An arginine on a helix of the phosphate regulon transcriptional regulatory protein PhoB, from Bacteroidota, was the landmark of this binding site, with several side chains of an 83-residue minibinder gathered around it. All structures and outcomes described here were computed, and none was verified in the laboratory.

The PhoB target: MFISKIHSIERRLNNDKDLNNLIEIKNITINPEKFEVLNDGNPLVLPRKEFEILYELAKHPGKVYTRDELLDKVWGNDIYVGERTIDVHIRKLREKLGNDLIQTIKGIGYKINA

The starting binder: SRYREEAREALEFIYHAIQLPREEGITDPEEIRRIILSDRLLRIAAEAFPAYVRELARAPLTPEERERYRRYRREYREVFGNQ

Predicted structure:
């Protein structure tokens, strides 16, 4: 029960922060504590890696993330995952969230438009 | 069910991987295949795609899913079926 007790304590502290730590960008609300995305107020179920990419971009709106940065943050140092995998996941995110949220910075990477 | 969810993800993954080069102006199926096979994760998914299709054939699919996966299989065959 040790891990469960730690999560219970974190949940209480984070519930207070959830009211103040939600990321809201355009019509999207991201709750990182619950791994939850609302699109126009409606729950959107994202595969884990799509959520992780979206959340990384959303933590720093306007920051241009290179493909390598996203690979490192989401897959760690897994040398078997290539930059094309990032591009595919971005395409999947755009299909679900529309084309106006994530901007391609040609030759460099991706950012979230605030 | 874990394998079935993996199959759904892999079919979608490969479908989007095929569309990307087309949006970049690359329409030659042989070139698209080379691009996909150069990424290890994509290659693994592409090589397993037929087995994933067989798994999904045993699944209870909605009509929307059935049409979607029919489209995914058609796109896969255009790129990988002429080898």
């Amino acid at each position: 029960m040790f891990i469960s007790k730690i999560h219970s304590i974190e949940r209480r502290l984070n519930n207070d922060k959830d009211l103040n730590n939600l990321i809201e960008i355009k019509n999207i609300t991201i709750n990182p504590e619950k791994f939850e995305v609302l699109n126009d107020g409606n729950p959107l179920v994202l595969p884990r890696k799509e959520f992780e990419i979206l959340y990384e971009l959303a933590k720093h709106p306007g920051k241009v993330y290179t493909r390598d940065e996203l690979l490192d943050k989401v897959w760690g140092n897994d040398i078997y995952v290539g930059e094309r995998t990032i591009d595919v996941h971005i395409r999947k995110l755009r299909e679900k969230l529309g084309n106006d949220l994530i901007q391609t910075i040609k030759g460099i990477g991706y950012k979230i438009n605030a | 069910s874990r394998y079935r969810e993996e199959a759904r993800e892999a079919l979608e993954f490969i479908y989007h991987a095929i569309q990307l080069p087309r949006e970049e102006g690359i329409t030659d199926p042989e070139e698209i295949r080379r691009i996909i096979l150069s990424d290890r994760l994509l290659r693994i998914a592409a090589e397993a795609f037929p087995a994933y299709v067989r798994e999904l054939a045993r699944a209870p699919l909605t009509p929307e899913e059935r049409e979607r996966y029919r489209r995914y299989r058609r796109e896969y065959r255009e790129v990988f079926g002429n080898q």

That arginine was the target's Arg91, and its helix also carried Arg84, Val88 and Lys92. The binder laid its first helix against this surface, while its second and third helices and the loop between them reached toward the target's Tyr80, Arg84 and Thr85. Each candidate was made by mutating the working design, meaning the best binder so far, and was judged against it.

The first candidate combined p.Phe13Arg and p.Leu20Gln in the binder's first helix. Phe13 had rested on the target's Thr85, Val88 and His89, and Leu20 on its Asp87, Val88 and Arg91. Computed binding went down sharply, and no reliable bound arrangement emerged. Polar side chains probably made a poor cover for the target's hydrophobic Val88, though neither mutation could be blamed separately.

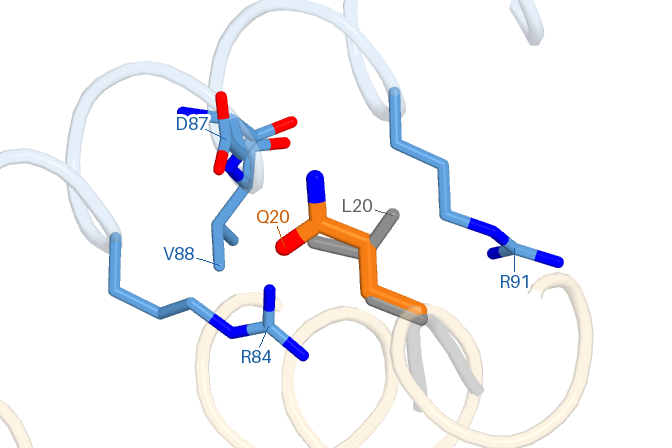
The p.Leu20Gln mutation overlaid on the earlier pose, with the old side chain gray, the new one orange, and target Arg84, Asp87, Val88 and Arg91 blue. Each close-up shows one of several predicted models, with close polar atoms joined by dashes; the description keeps to bonds found in a majority of the models.

Further along that helix, p.Glu23Phe replaced a glutamate that lay against the target's Arg91 and formed a salt bridge with it. The result was a large drop in computed binding, with the binder's placement left uncertain. An aromatic ring can stack on arginine, but here it apparently could not substitute for a negative charge.

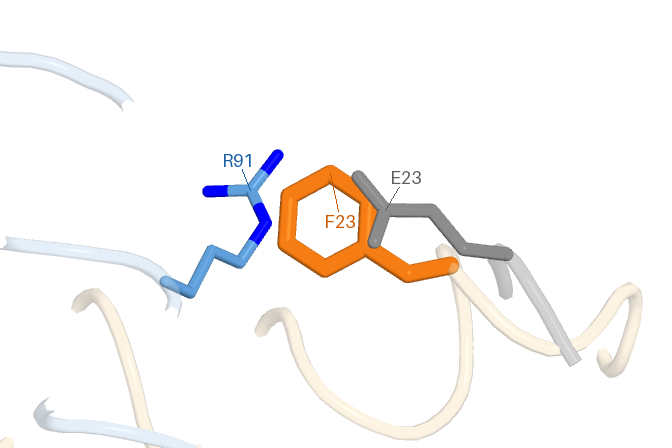
The p.Glu23Phe mutation overlaid on the earlier pose beside target Arg91.

With p.Leu20Tyr, the leucine touching the target's Asp87, Val88 and Arg91 became aromatic. Computed binding fell steeply. The complex was too uncertain to show new contacts, but a rigid ring may have been too bulky for the space that leucine filled.

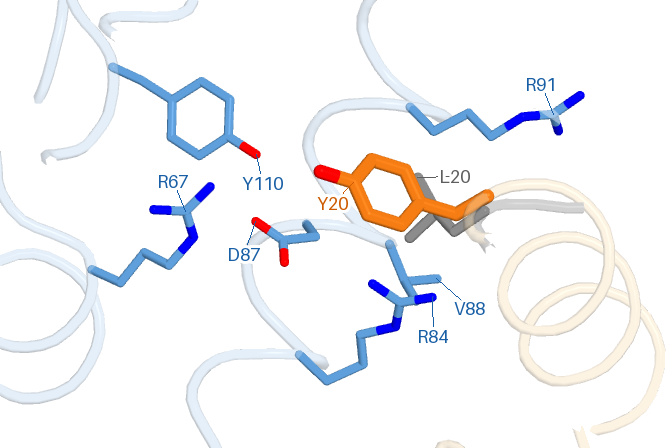
The p.Leu20Tyr mutation with target Arg67, Arg84, Asp87, Val88, Arg91 and Tyr110.

Next came p.Tyr15Trp, p.Leu20Glu and p.Asp39Ile together. The binder's Tyr15 had only grazed target Arg91, near Leu20's patch, while its loop residue Asp39 had leaned on target Arg84 and hydrogen-bonded to target Gly82 and Thr85. Computed binding went far down, leaving no dependable pose. Isoleucine's side chain cannot form those hydrogen bonds, and glutamate might have been repelled by the target's Asp87, so several causes were plausible.

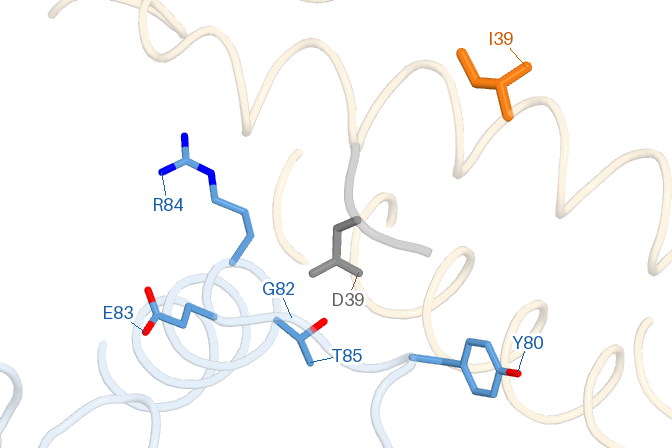
The p.Asp39Ile mutation overlaid on the earlier pose with target Tyr80, Gly82, Glu83, Arg84 and Thr85.

The mutation p.Phe13Tyr added a hydroxyl to the ring lying on the target's Thr85, Val88 and His89. It sent computed binding sharply down, and the binder could no longer be placed with confidence. Burying a hydroxyl without a hydrogen-bond partner is costly, which might explain why so small a change mattered so much.

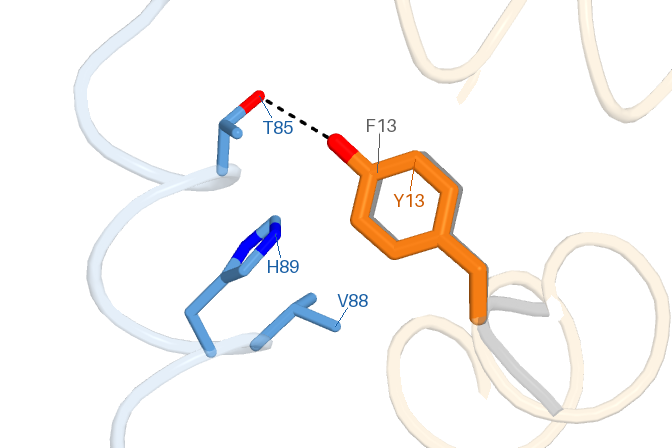
The p.Phe13Tyr mutation with target Thr85, Val88 and His89.

Another candidate paired p.Glu12His with p.His16Tyr. The binder's Glu12 had touched target Lys92 while sitting near the like charges of target Glu50 and Glu95. Its His16 had also touched that lysine, and had hydrogen-bonded to target Arg91 and Glu95. Computed binding dropped heavily. With no trustworthy complex to inspect, crowding by tyrosine and the loss of an acid near the lysine both remained possible reasons.

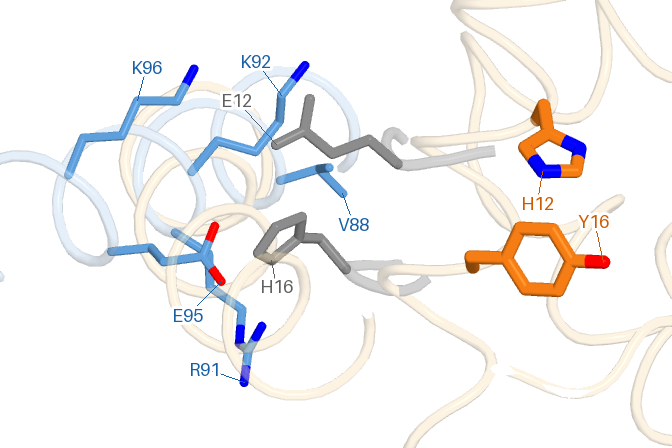
The p.Glu12His and p.His16Tyr mutations overlaid on the earlier pose with target Val88, Arg91, Lys92, Glu95 and Lys96.

Then p.Leu20Tyr returned alongside p.Leu41Asn. Whereas Leu20 had sat against the target's Val88, Leu41 in the binder's third helix had merely brushed target Tyr80 and Thr85. Computed binding again went down a long way, and the pose was unresolved. The tyrosine had been enough to do this alone, so little could be learned about the asparagine.

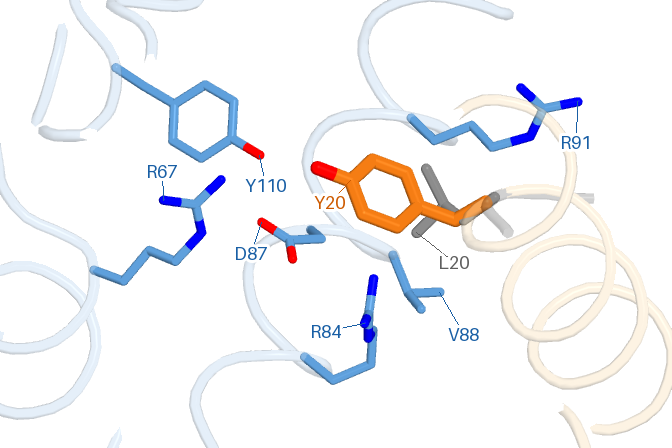
The p.Leu20Tyr mutation among target Arg67, Arg84, Asp87, Val88, Arg91 and Tyr110.

In p.Glu24Asp, the first-helix acid that formed a salt bridge with the target's Arg84 was shortened by one carbon. Computed binding went down, though less severely than in earlier candidates. No reliable pose was found, but since the charge was unchanged, insufficient reach was a reasonable guess.

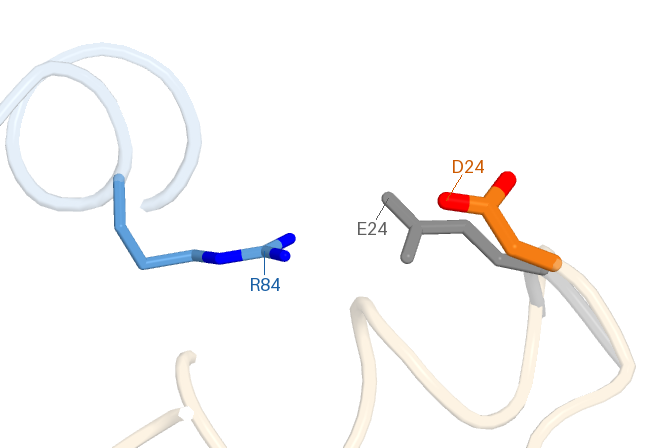
The p.Glu24Asp mutation beside target Arg84.

The following candidate carried p.His16Asp, p.Gln19Leu and p.Glu65Gln. In the binder, His16 had hydrogen-bonded to target Arg91 and Glu95, Gln19 had rested on that arginine, and Glu65 in the fourth helix had made no lasting contact. A steep fall in computed binding followed, with no credible complex. Aspartate may have been repelled by the target's Glu95, although its effect was not isolated.

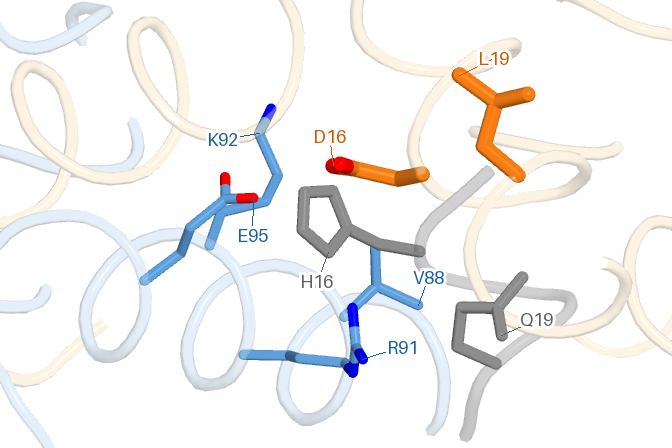
The p.His16Asp and p.Gln19Leu mutations overlaid on the earlier pose with target Val88, Arg91, Lys92 and Glu95.

The mutation p.Glu23Asp shortened the acid that lay along the target's Arg91 and paired with its charge. Computed binding went up, and this candidate became the working design. Asp23 kept the salt bridge without the packing. Elsewhere, the binder's Leu20 gained contact with target Arg84, its His16 stopped packing against target Arg91, and its Asp39 lost hydrogen bonds to the target backbone. The shorter acid perhaps let the helix settle more comfortably while preserving the charge pair.

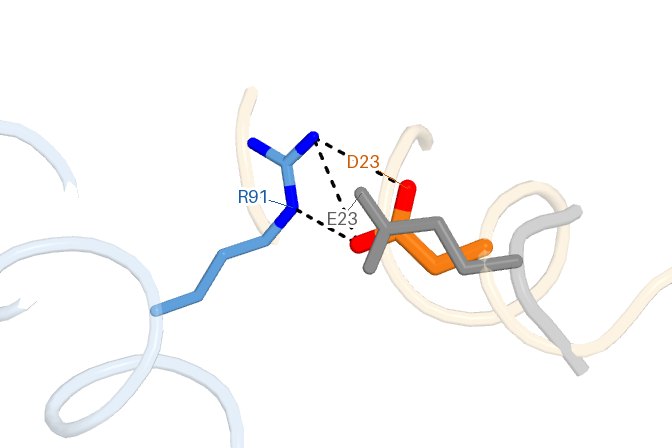
The p.Glu23Asp mutation beside target Arg91.

On that background, p.Leu41Ala trimmed a residue whose backbone hydrogen-bonded to the backbone of the target's Tyr80. Computed binding held about level, and the mutation was not kept. The hydrogen bond survived, as suits an interaction that needs no side chain, although the binder's Leu20 lost touch with target Arg84.

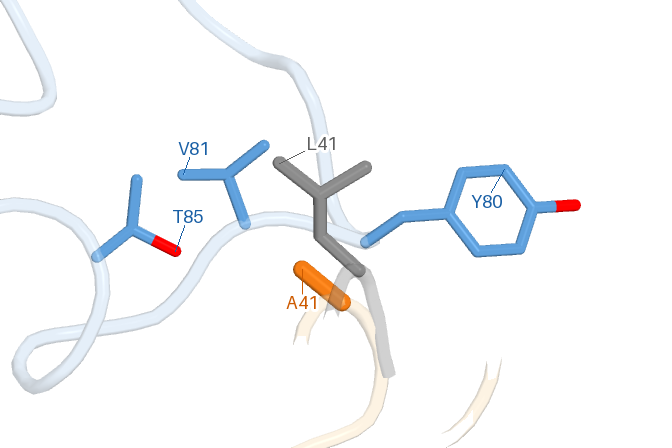
The p.Leu41Ala mutation with target Tyr80, Val81 and Thr85.

With p.His16Ser, a small residue replaced the histidine that hydrogen-bonded to the target's Arg91 and Glu95 and touched its Lys92. There was little change in computed binding, so histidine stayed. Serine retained only the lysine contact. Meanwhile the binder's Ala17, Asp39 and Leu41 gained contacts with target Val88, Thr85 and Val81, respectively, and its Glu12 moved away from target Lys92 and Glu95. Gains and losses seemed to cancel.

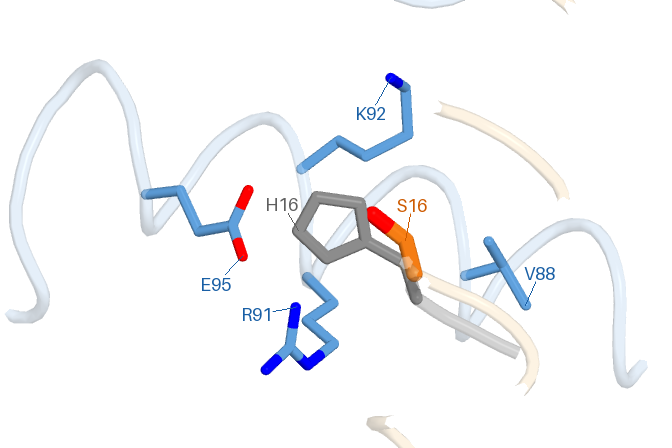
The p.His16Ser mutation with target Val88, Arg91, Lys92 and Glu95.

In the binder's second helix, p.Ile35Val removed one carbon from a side chain resting against the target's Arg84. This brought computed binding down. Valine hardly reached the arginine, suggesting that isoleucine's extra length provided useful packing.

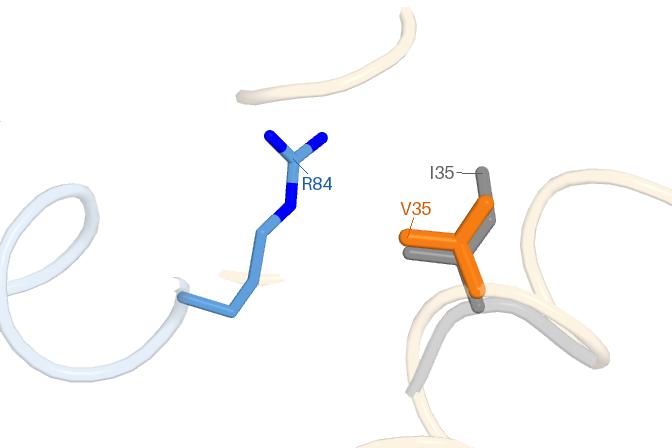
The p.Ile35Val mutation beside target Arg84.

The pair p.His16Asp and p.Leu56Phe changed the histidine facing the target's Arg91, Lys92 and Glu95, along with a third-helix leucine that had no stable target contact. Computed binding fell sharply, and no convincing pose remained. Both candidates with Asp16 had now fared badly, consistent with repulsion from target Glu95, but each had carried other mutations.

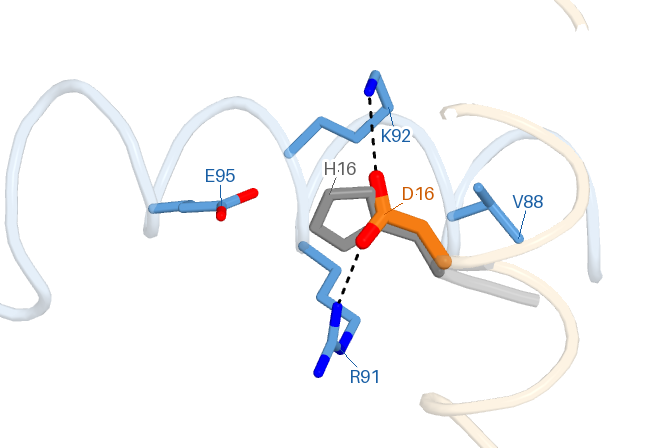
The p.His16Asp mutation with target Val88, Arg91, Lys92 and Glu95.

Next, p.Glu12Asp was combined with p.Leu42Ile. The binder's Glu12 had touched target Lys92 close to target Glu50 and Glu95, and its third-helix Leu42 had lain against target Arg84. Computed binding rose, and both mutations joined Asp23 in the working design. Asp12 formed a salt bridge with the lysine and no longer crowded the target's acids, while Ile42 kept the arginine contact. The binder's Asp39 regained hydrogen bonds to the backbone of target Gly82 and Thr85, though its Leu20 left target Arg84. Better charge matching was a plausible cause, but the isoleucine may also have contributed.

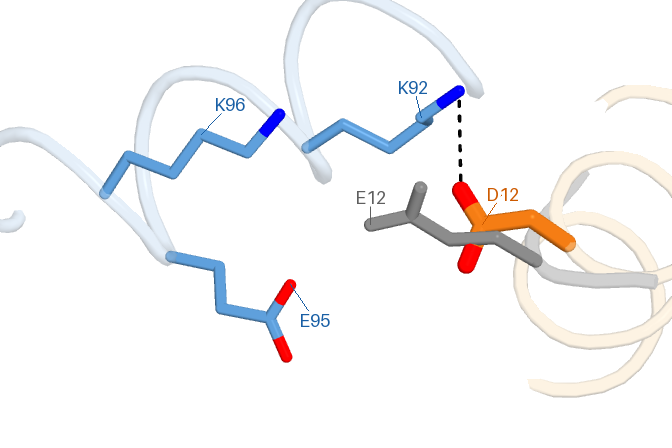
The p.Glu12Asp mutation with target Lys92, Glu95 and Lys96.

The mutation p.His16Ser was then tried on this new working design, where histidine hydrogen-bonded to the target's Arg91 and touched its Lys92. This time computed binding went down steeply, and the candidate was set aside. Serine still touched the lysine, but the binder's Asp12 lost its salt bridge there. The effect of a previously neutral mutation evidently depended on the surrounding sequence.

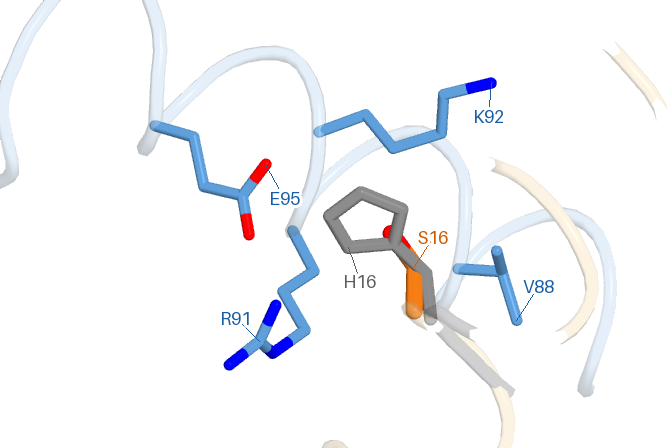
The p.His16Ser mutation near target Val88, Arg91, Lys92 and Glu95.

Another candidate joined p.His16Ser to p.Arg40Ala and p.Ile44Gly, replacing the same histidine and shrinking third-helix side chains that had rested on the target's Tyr80. Computed binding went up, and all three mutations entered the working design. Ser16 touched target Lys92, Ala40 only skimmed the tyrosine, and Gly44 made no lasting contact. The binder's Glu9, Ala17 and Leu20 gained contacts with target Pro47, Val88 and Arg84, respectively, while its Asp39 gave up some contacts with target Gly82 and Thr85.

The binder's Asp12 lost its salt bridge here too, so that loss alone could not explain the preceding result. Smaller side chains near the target's Tyr80 may have let the serine-bearing binder seat itself differently, but the roles of Ala40 and Gly44 were not separated.

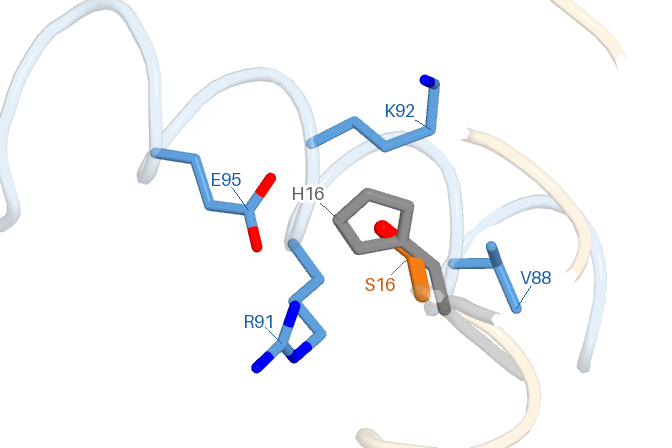
The p.His16Ser mutation alongside target Val88, Arg91, Lys92 and Glu95.

The mutations p.Phe13Glu, p.Leu20Tyr and p.Asp39Thr came next. In the binder, Phe13 had covered target Val88 and His89, Leu20 had spanned target Arg84, Asp87, Val88 and Arg91, and Asp39 had hydrogen-bonded to target Gly82 and Thr85. Computed binding plunged, without a dependable pose. Disrupted hydrophobic packing was a likely contributor, in keeping with earlier changes at binder positions 13 and 20.

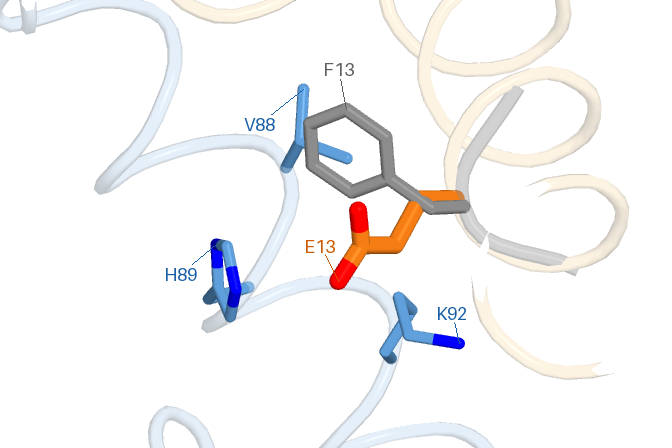
The p.Phe13Glu mutation overlaid on the earlier pose with target Val88, His89 and Lys92.

In p.Ser16Pro, proline replaced the first-helix serine touching the target's Lys92. Computed binding went down greatly, and the binder's position became uncertain. Proline lacks the backbone amide hydrogen used in helical hydrogen bonds, so it probably distorted the helix carrying much of the interface.

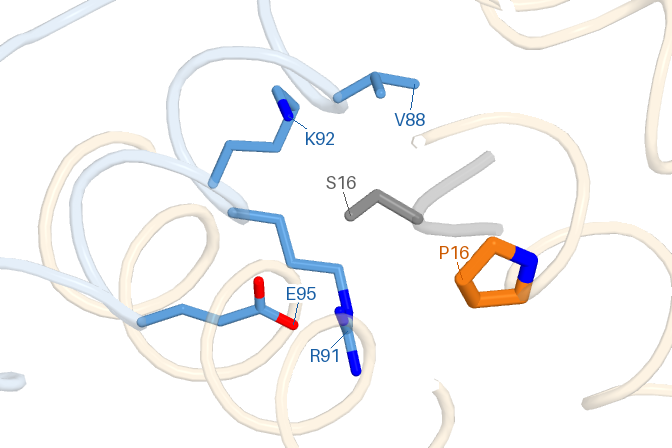
The p.Ser16Pro mutation overlaid on the earlier pose with target Val88, Arg91, Lys92 and Glu95.

The best design overall carried p.Glu12Asp, p.His16Ser, p.Glu23Asp, p.Arg40Ala, p.Leu42Ile and p.Ile44Gly. Its computed binding was far above that of the starting binder, and its interface was predicted with confidence.

The final binder: SRYREEAREALDFIYSAIQLPRDEGITDPEEIRRIILSDALIRGAAEAFPAYVRELARAPLTPEERERYRRYRREYREVFGNQ

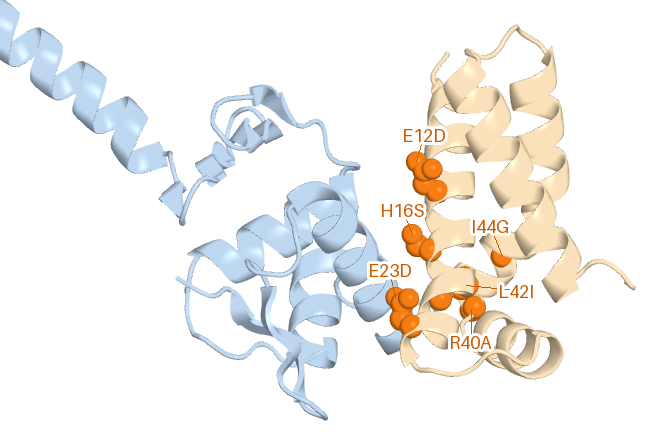
The whole final complex, with the target pale blue, the binder pale orange and side chains that differ from the start as orange spheres.

The predictions favored a binder that covered the target's Val88 with hydrophobic side chains, Phe13 and Leu20, supported by the small Ala17. Around this patch they favored acids of suitable length: binder Asp23 for target Arg91, and the longer binder Glu24 for target Arg84. The binder's Ile35 and Ile42 also packed against Arg84, and its Asp39 hydrogen-bonded to target Gly82 and Thr85, although that aspartate was never mutated alone. Binder position 16 accepted histidine or, depending on the background, serine, which did best with small residues at positions 40 and 44.

The predictions argued against tyrosine at binder positions 13 and 20, phenylalanine at 23, shorter side chains at 24 and 35, and proline at 16. Polar or charged replacements at 13 and 20 and aspartate at 16 also looked unfavorable, though they appeared only in combination with other mutations.